# Mutating a minibinder against a Methanobrevibacter transcription factor

The target was a transcription factor from Methanobrevibacter, possibly a single domain of it.

Target sequence: MMELVNIVATVEMEKPFDLEELLVKLPNVEKAHFWVKAKIPPYNKYTAFYGSGKFLVTGAKSEDELNEVANNVVDYIQKYGIDNTIKNININNRVYMDQLDFEVDLEKLIVELTDYDASYEPEQFPGMNFKDKYDLTYLLFGSGKITITGVKSLEHFEEHVAEFKDLIREKSDI

Starting binder: MRRRRRFSFREFEILEEFFDEALEAFFDYFDKRNKDNGDDPDIDDVIPALNKFIVYALALFYLYYR

The predicted pose of the binder on its target:
């Protein structure tokens, strides 16, 4: 029951942005030192325009939503007279949530994971950080809650997550 | 066994507000740091820090609200 909860993506446009042009022509934008930030209706996802001709989309919870948000941004800037089109959409990261069907004693667990890329510093962060051999990163909490990131490909993704869960179950037995 | 539950409409509103404010804080911090350091960043420079920030922010939200 993995749930995709966030996508971070970079949308590359065919042309660079003129950031001063964005500020003059678009409503709902605000200048930072190095970019122009926006929340463009109706999705109102945080968007950042860079002079290189890229904009950032965050907060999408599906690839369909990402595409809808990106196209809406382009339609919006075109509505206000900015002639540009999408060249490419690059998904930088996906974040999934999942849950073990058991609770975990992280203090005991971390001792059993000395041969793995794992760390647990409860004074800094309440979850255990684990990086598997497939380059996925897991934040595991004592409640059995899991945050999964570094998802570059969905190929074998569910199998890799199942492998992680089996390992945690194995190492949590006395 | 703990029953898995869905977000209510109110919990969904809280998630969206949390995420929005967290992103505002992140971008304000990153922008100021780059200016103070004399950097000239592009989007590729912000992505690694943003990814870490988002993952930890969401992990903490889900820990406390789900």
């Amino acid at each position: 029951m993995m749930e995709l909860v966030n996508i971070v993506a970079t949308v590359e446009m065919e042309k660079p942005f003129d950031l001063e042009e964005l500020l003059v022509k678009l409503p709902n934008v605000e200048k930072a030192h190095f970019w122009v930030k926006a929340k463009i209706p109706p999705y109102n996802k945080y968007t950042a325009f860079y002079g290189s001709g890229k904009f950032l989309v965050t907060g999408a919870k599906s690839e369909d939503e990402l595409n809808e948000v990106a196209n809406n941004v382009v339609d919006y800037i075109q509505k206000y007279g900015i002639d540009n089109t999408i060249k490419n959409i690059n998904i930088n990261n996906r974040v999934y949530m999942d849950q073990l069907d058991f609770e975990v004693d992280l203090e005991k667990l971390i001792v059993e994971l000395t041969d793995y890329d794992a760390s647990y510093e409860p004074e800094q962060f309440p979850g255990m950080n684990f990086k598997d051999k497939y380059d996925l990163t897991y934040l595991l909490f004592g409640s059995g809650k899991i945050t999964i990131t570094g998802v570059k490909s969905l190929e074998h993704f569910e199998e890799h997550v199942a492998e992680f869960k089996d390992l945690i179950r194995e190492k949590s037995d006395i | 066994m703990r029953r898995r539950r869905r977000f209510s409409f109110r919990e969904f509103e809280i998630l969206e507000e949390f995420f929005d404010e967290a992103l505002e804080a992140f971008f304000d911090y990153f922008d100021k740091r780059n200016k103070d350091n004399g950097d000239d960043p592009d989007i590729d420079d912000v992505i690694p820090a943003l990814n870490k920030f988002i993952v930890y922010a969401l992990a903490l939200f889900y820990l406390y609200y789900r």

All structures, and every gain, loss or lack of effect described here, were computed rather than measured.

## I43F/A59V

The I43F/A59V mutant ranked far lower than the starting design. In the binder's second helix, I43 had nestled against target T10, Y50, K54, F55 and L56, while A59 lay against target F141 and T147. Both mutations added bulk, which may have been hard to accommodate, but the mutant could not be placed reliably enough to tell.

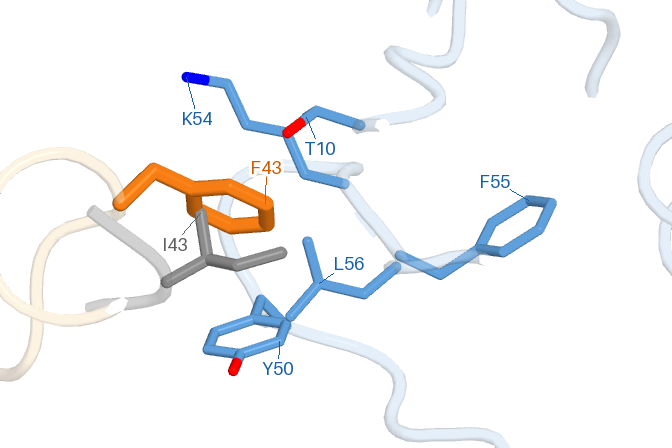
I43F beside target T10, Y50, K54, F55 and L56, with the old side chain gray, the new one orange and target residues blue. Throughout, dashed lines are the polar contacts of just the one model drawn; the discussion ignores those that don't recur across predictions.

## P41L/L58Q

P41L/L58Q was predicted to impair binding. Loop position 41 touched target F34 with either side chain. In the second helix, Q58 kept leucine's contact with target N6 but lost V95, suggesting that a polar amide suited this nonpolar spot poorly.

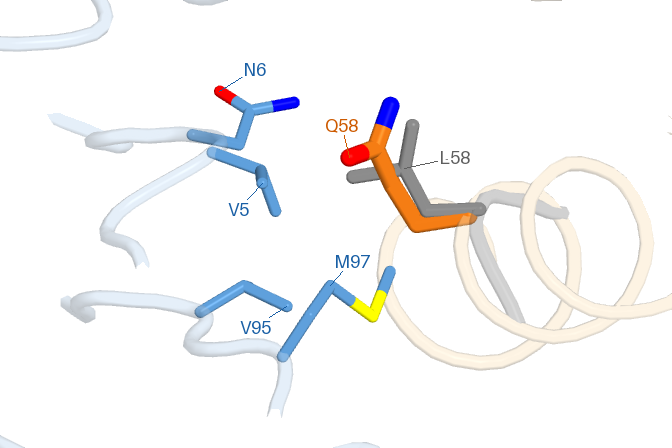
L58Q with target V5, N6, V95 and M97.

## D42T/V55I

By the model, D42T/V55I was less likely to bind. The loop mutation removed a hydrogen bond to target S52, leaving T42 only grazing target Y50. I55, in the second helix, added target T147 to valine's partners, L139 and T149. The extra packing may not have repaid the lost bond.

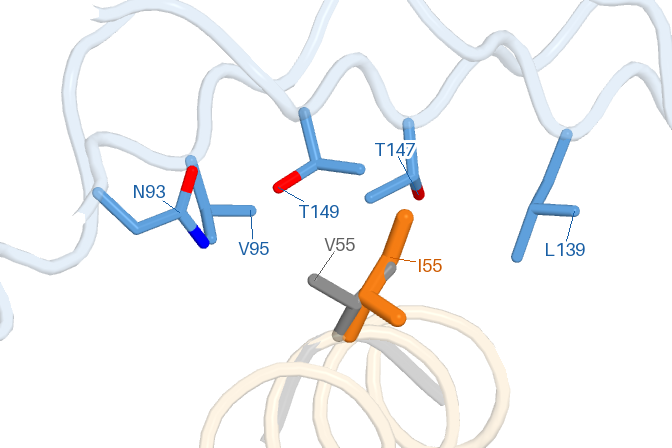
V55I among target N93, V95, L139, T147 and T149.

## R4P/F19L

R4P/F19L ranked higher and became the working design. In the N-terminal loop, P4 brushed target Q99, whereas arginine had brushed M1 and E3. In the first helix, L19 touched target N6 and G59 more lightly than phenylalanine had. Meanwhile, binder F7 gained contacts with target E3 and M97, and binder F12 with E3. The benefit may have come from this resettling, though neither mutation was tested alone.

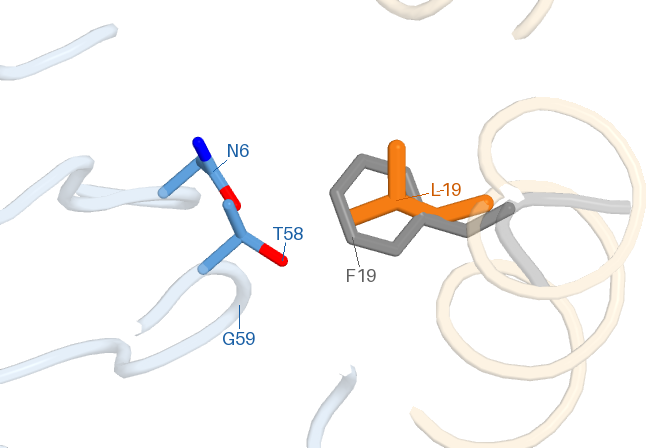
F19L near target N6, T58 and G59.

## L15I/L19Q/L50K/A59L

This mutant was far less likely to bind, by the model, and had no dependable bound structure. Previously, L15 had touched target V5, L19 had skimmed N6 and G59, and L50 and A59 had rested on the target's L56 and its L139/F141/T147 patch, respectively. Placing a charge against target L56 was one plausible cost among several.

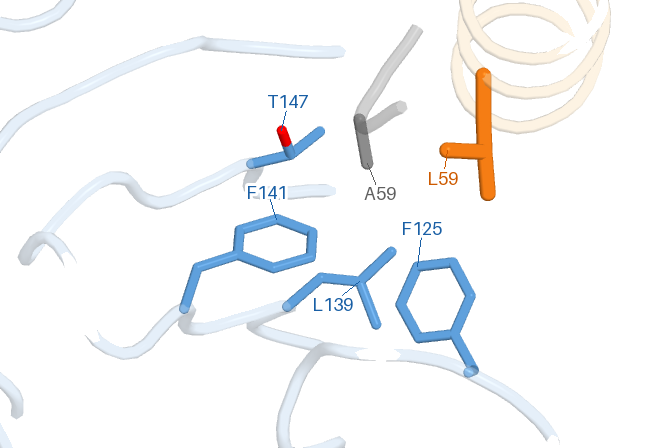
A59L, laid onto the earlier design's pose, with target F125, L139, F141 and T147.

## R6E/Y56V

R6E/Y56V was expected to reduce affinity. In the second helix, Y56 had contacted target F125 and L139 and hydrogen-bonded to N129. Valine, shorter and without a hydroxyl, retained only F125. The loop mutation also weakened a contact with target M1, so either loss could have mattered.

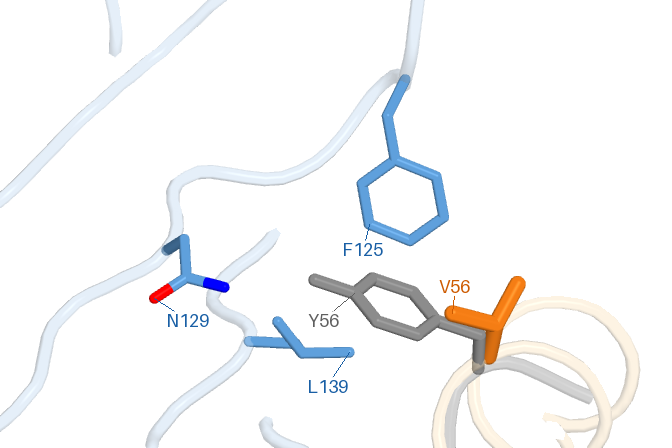
Y56V with target F125, N129 and L139.

## R3Y/P4V/L15P/L19N

This mutant ranked lower than the working design. None of the new residues held a steady contact, whereas L15 had rested on target V5 and the others had touched the target lightly. Binder F7 and F12 also lost their contacts with target E3, and F7 left M97. Proline, lacking a backbone NH, may have disturbed the first helix.

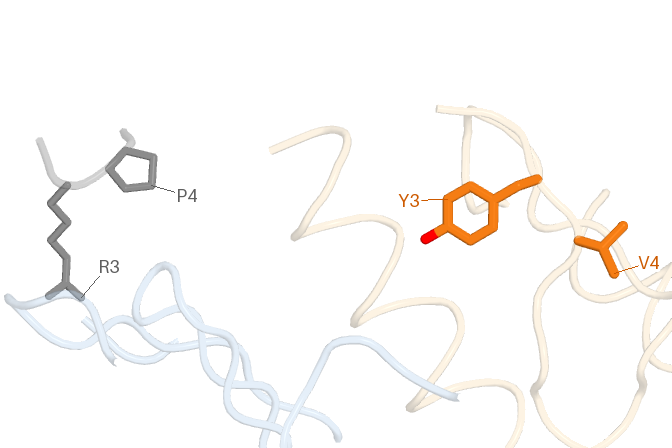
R3Y/P4V, with the old binder laid onto the new pose and no target residue close enough to draw.

## K35L/R66N

K35L/R66N was predicted to improve binding and was carried forward. At the end of the first helix, L35 gave up lysine's hydrogen bond to target H33 but still lay against H33 and F34, rings that suit a nonpolar neighbor. At the C terminus, N66 made a backbone hydrogen bond to target K145, which arginine had by then only grazed. Either mutation could have supplied the gain.

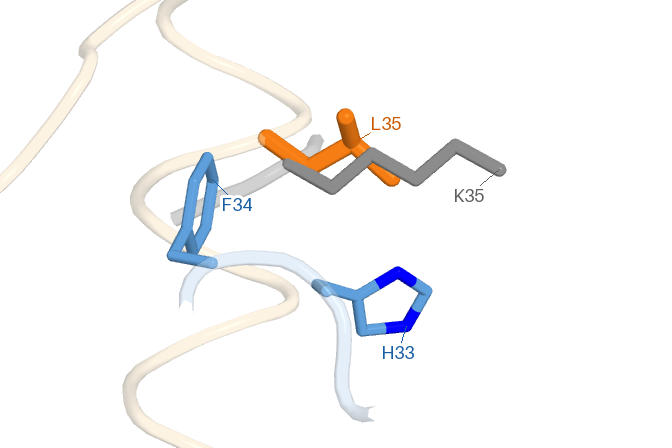
K35L against target H33 and F34.

## L15A/D20P

A reduction in affinity was expected for L15A/D20P. Alanine lost leucine's light contact with target V5. Proline still touched target K39 but could not replace aspartate's salt bridge, and it probably strained the first helix as well.

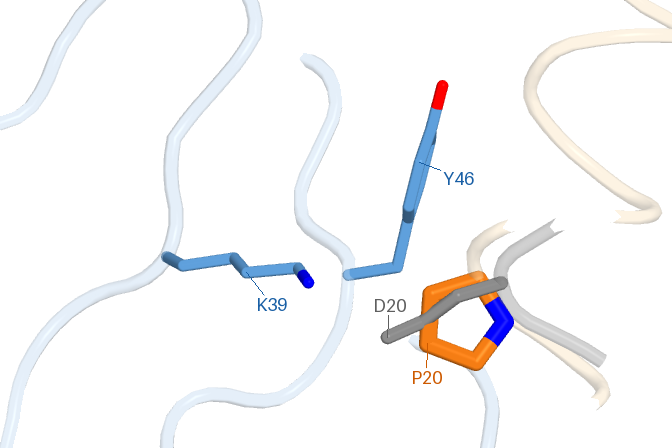
D20P near target K39 and Y46.

## L35F/D44E

L35F/D44E ranked lower. F35 met the same target residues as leucine, H33 and F34, and E44 in the second helix preserved the salt bridge to target K54 while adding packing. Binder N34 lost contact with target F34, but binder D40 gained it. The contacts offered no clear explanation.

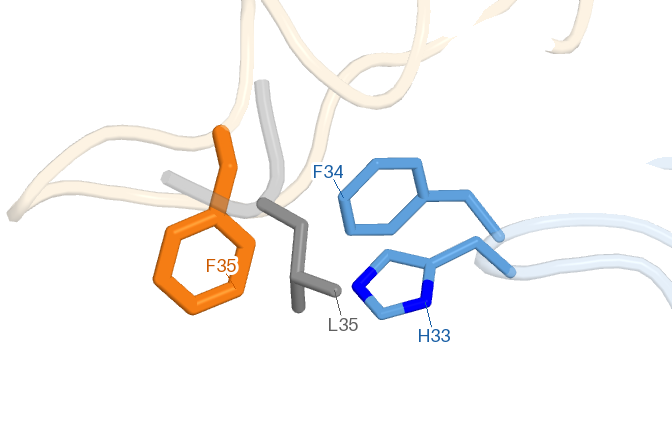
L35F against target H33 and F34.

## L58F/L63D

L58F/L63D was predicted to impair binding severely. The larger F58 traded target V95 for V5 and M97 while keeping N6. D63 hydrogen-bonded to target S143, but lost leucine's contact with target P126 and put a carboxylate against F141. Both the displaced packing and the cost of stripping water from a charge were possible causes.

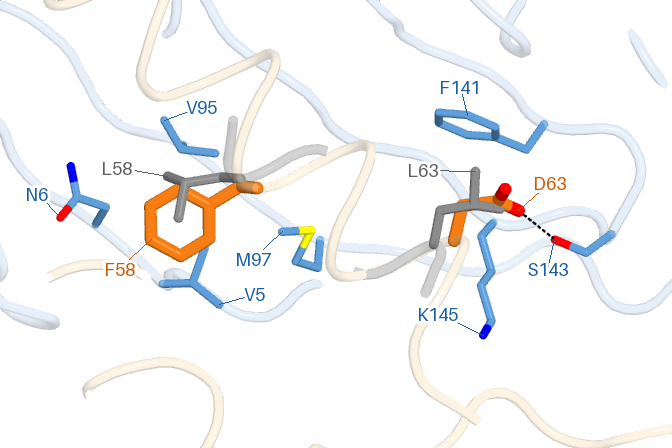
L58F/L63D with target V5, N6, V95, M97, F141, S143 and K145.

## E16A/F27M/A59K/Y65H

By the model, this mutant was more likely to bind, and it became the working design. A16 surrendered salt bridges to target K45 and K61, while flexible M27 kept phenylalanine's partners, target W35, Y46 and L56. K59 lay against target F125 and L139 instead of F141 and T147, presumably using the hydrocarbon part of its side chain. Position 65 made no steady contact before or after.

The binder also shifted on the target. Binder E11 gained a salt bridge to target K145, and binder F12 reached target L4 and M97. The advantage may have belonged to this new arrangement as a whole.

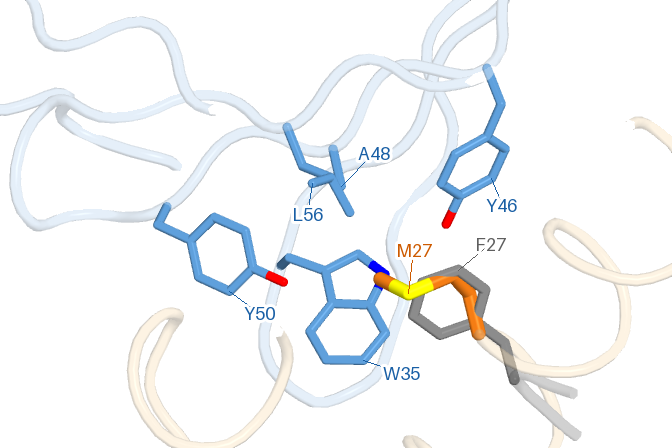
F27M among target W35, Y46, A48, Y50 and L56.

## F7I/Y62G

F7I/Y62G ranked about level with the working design and was not kept. In the loop, I7 retained target M97 and D98 and exchanged K145 for Q99. Glycine removed Y62's packing against target F125, F141 and T147 and its hydrogen bond to T147. New contacts from binder N66 to target F141 and K145 may have compensated.

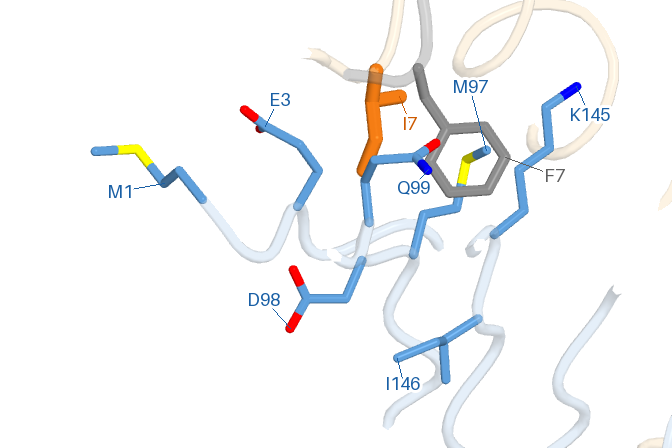
F7I near target M1, E3, M97, D98, Q99, K145 and I146.

## E24Y/I54S

E24Y/I54S was expected to reduce affinity. In the first helix, Y24 packed against target W35, Y46 and T47 and hydrogen-bonded to the backbone of A38 and T47, but glutamate's salt bridge to target K39 was gone. In the second helix, S54 lost isoleucine's light contacts with target V8 and V95. The tyrosine's gains apparently did not cover the losses.

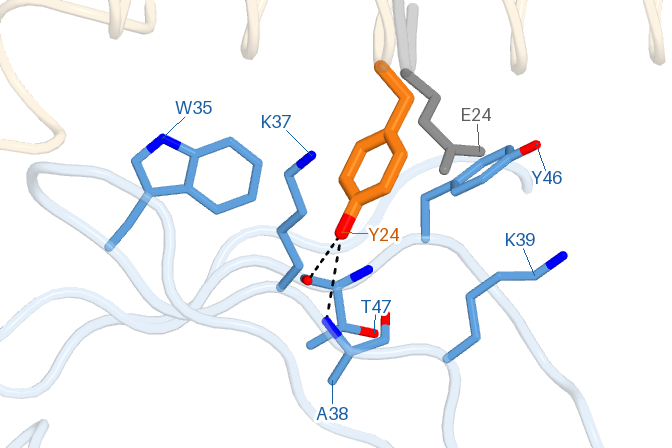
E24Y with target W35, K37, A38, K39, Y46 and T47.

## R6W/L23M/N51T/I54F

This mutant ranked far lower. W6 lost a faint contact with target Q99, and T51 lost asparagine's packing and hydrogen bond with target N93. M23 added target L56 to its contact with T58, while the bulkier F54 pressed on target N6 and V8. Binder D20 also lost its hydrogen bond to N6. Disruption around these two target asparagines may have outweighed the added packing.

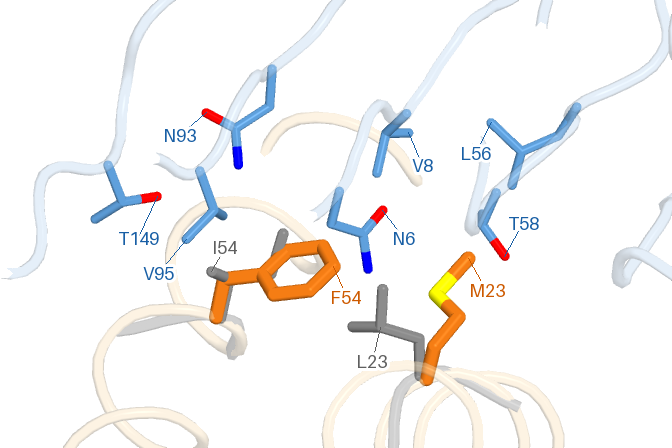
I54F/L23M with target N6, V8, L56, T58, N93, V95 and T149.

## R6K/L19Y

A large loss of affinity was predicted for R6K/L19Y. K6 shed only a marginal contact with target Q99, while Y19 kept target V95 and added N6. The contacts did not account for so large a drop, although an aromatic ring may have fitted less comfortably here than leucine.

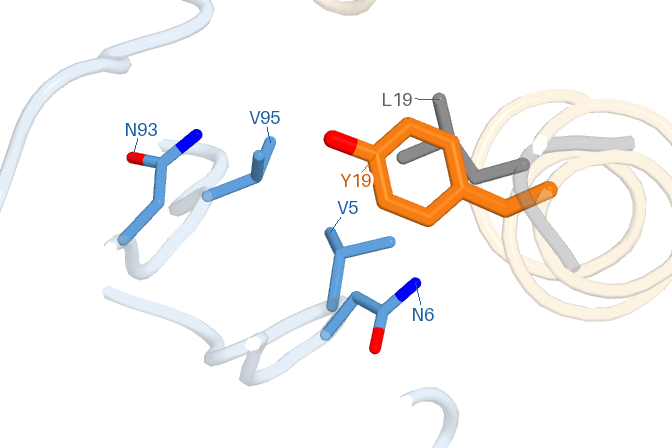
L19Y near target V5, N6, N93 and V95.

## R2P/Y62G

R2P/Y62G left predicted binding essentially unchanged and was not adopted. Position 2 only skimmed target E103 with either residue. Glycine again removed the tyrosine's packing and hydrogen bond, and binder N66 again reached target F141. Despite its extensive contacts, Y62 appeared dispensable in this arrangement.

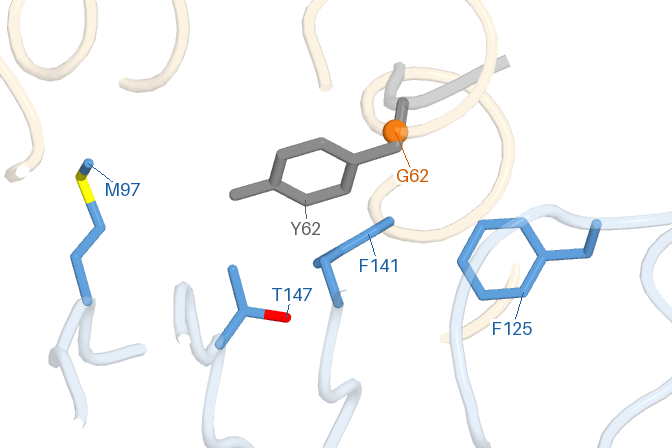
Y62G with target M97, F125, F141 and T147.

## P4L/F7I/F12L/L63K

This mutant was about as likely to bind, by the model, so the working design stood. L4 lost proline's contacts with target D101 and F102, and K63 left target F125. I7 and L12 both touched target E3 and M97, though L12 no longer reached target L4 or K61. Smaller nonpolar side chains seemed sufficient at positions 7 and 12.

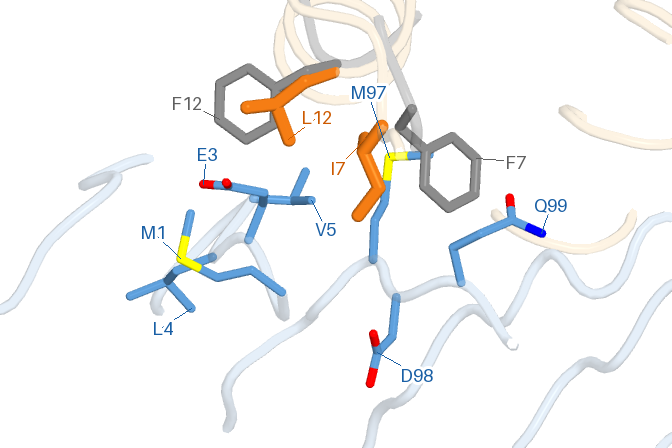
F12L/F7I with target M1, E3, L4, V5, M97, D98 and Q99.

## The resulting design

The best design combined R4P/F19L, K35L/R66N and E16A/F27M/A59K/Y65H. It ranked far higher than the starting binder, and its interface was predicted with confidence.

Final binder: MRRPRRFSFREFEILAEFLDEALEAFMDYFDKRNLDNGDDPDIDDVIPALNKFIVYALKLFYLYHN

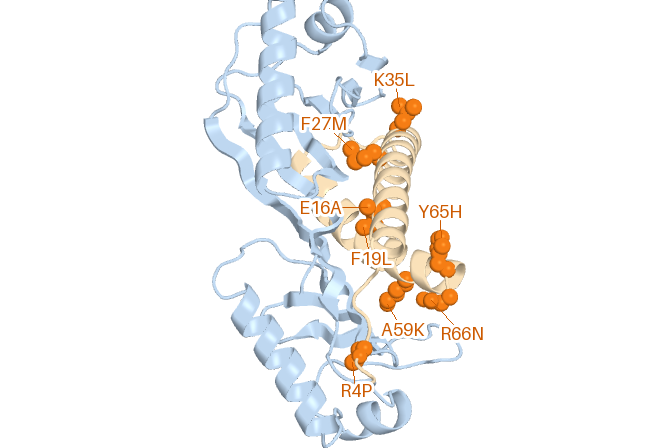
The final complex, with the target pale blue, the binder pale orange and side chains that differ from the start as orange spheres.

## What the predictions favored

The predictions favored moderately sized nonpolar side chains across the target's strands. Binder L19 and L58 met target V95, M27 lay against target W35, Y46 and L56, and I43 and L50 covered the target's V8/T10/L56 region. Toward the ends of the interface, binder positions 7 and 12 accepted aromatic or aliphatic residues against target M97, L35 suited target H33 and F34, and K59 lay along target F125 and L139.

Polar groups complemented this packing. Binder E11, E24 and D28 paired with target K145, K39 and K37, respectively. Binder D20 and N51 hydrogen-bonded to target N6 and N93, and binder D31 to the backbone of target H33 and F34.

Because mutations came in groups, the cautions remained inferences. The predictions argued against aromatic bulk at binder positions 19, 43, 54 and 58, polar replacements for L19, L50 and L58, proline within the first helix, and loss of the polar contacts at E24 and N51. They were more tolerant at positions 2 and 62, and at 63 once the binder had shifted.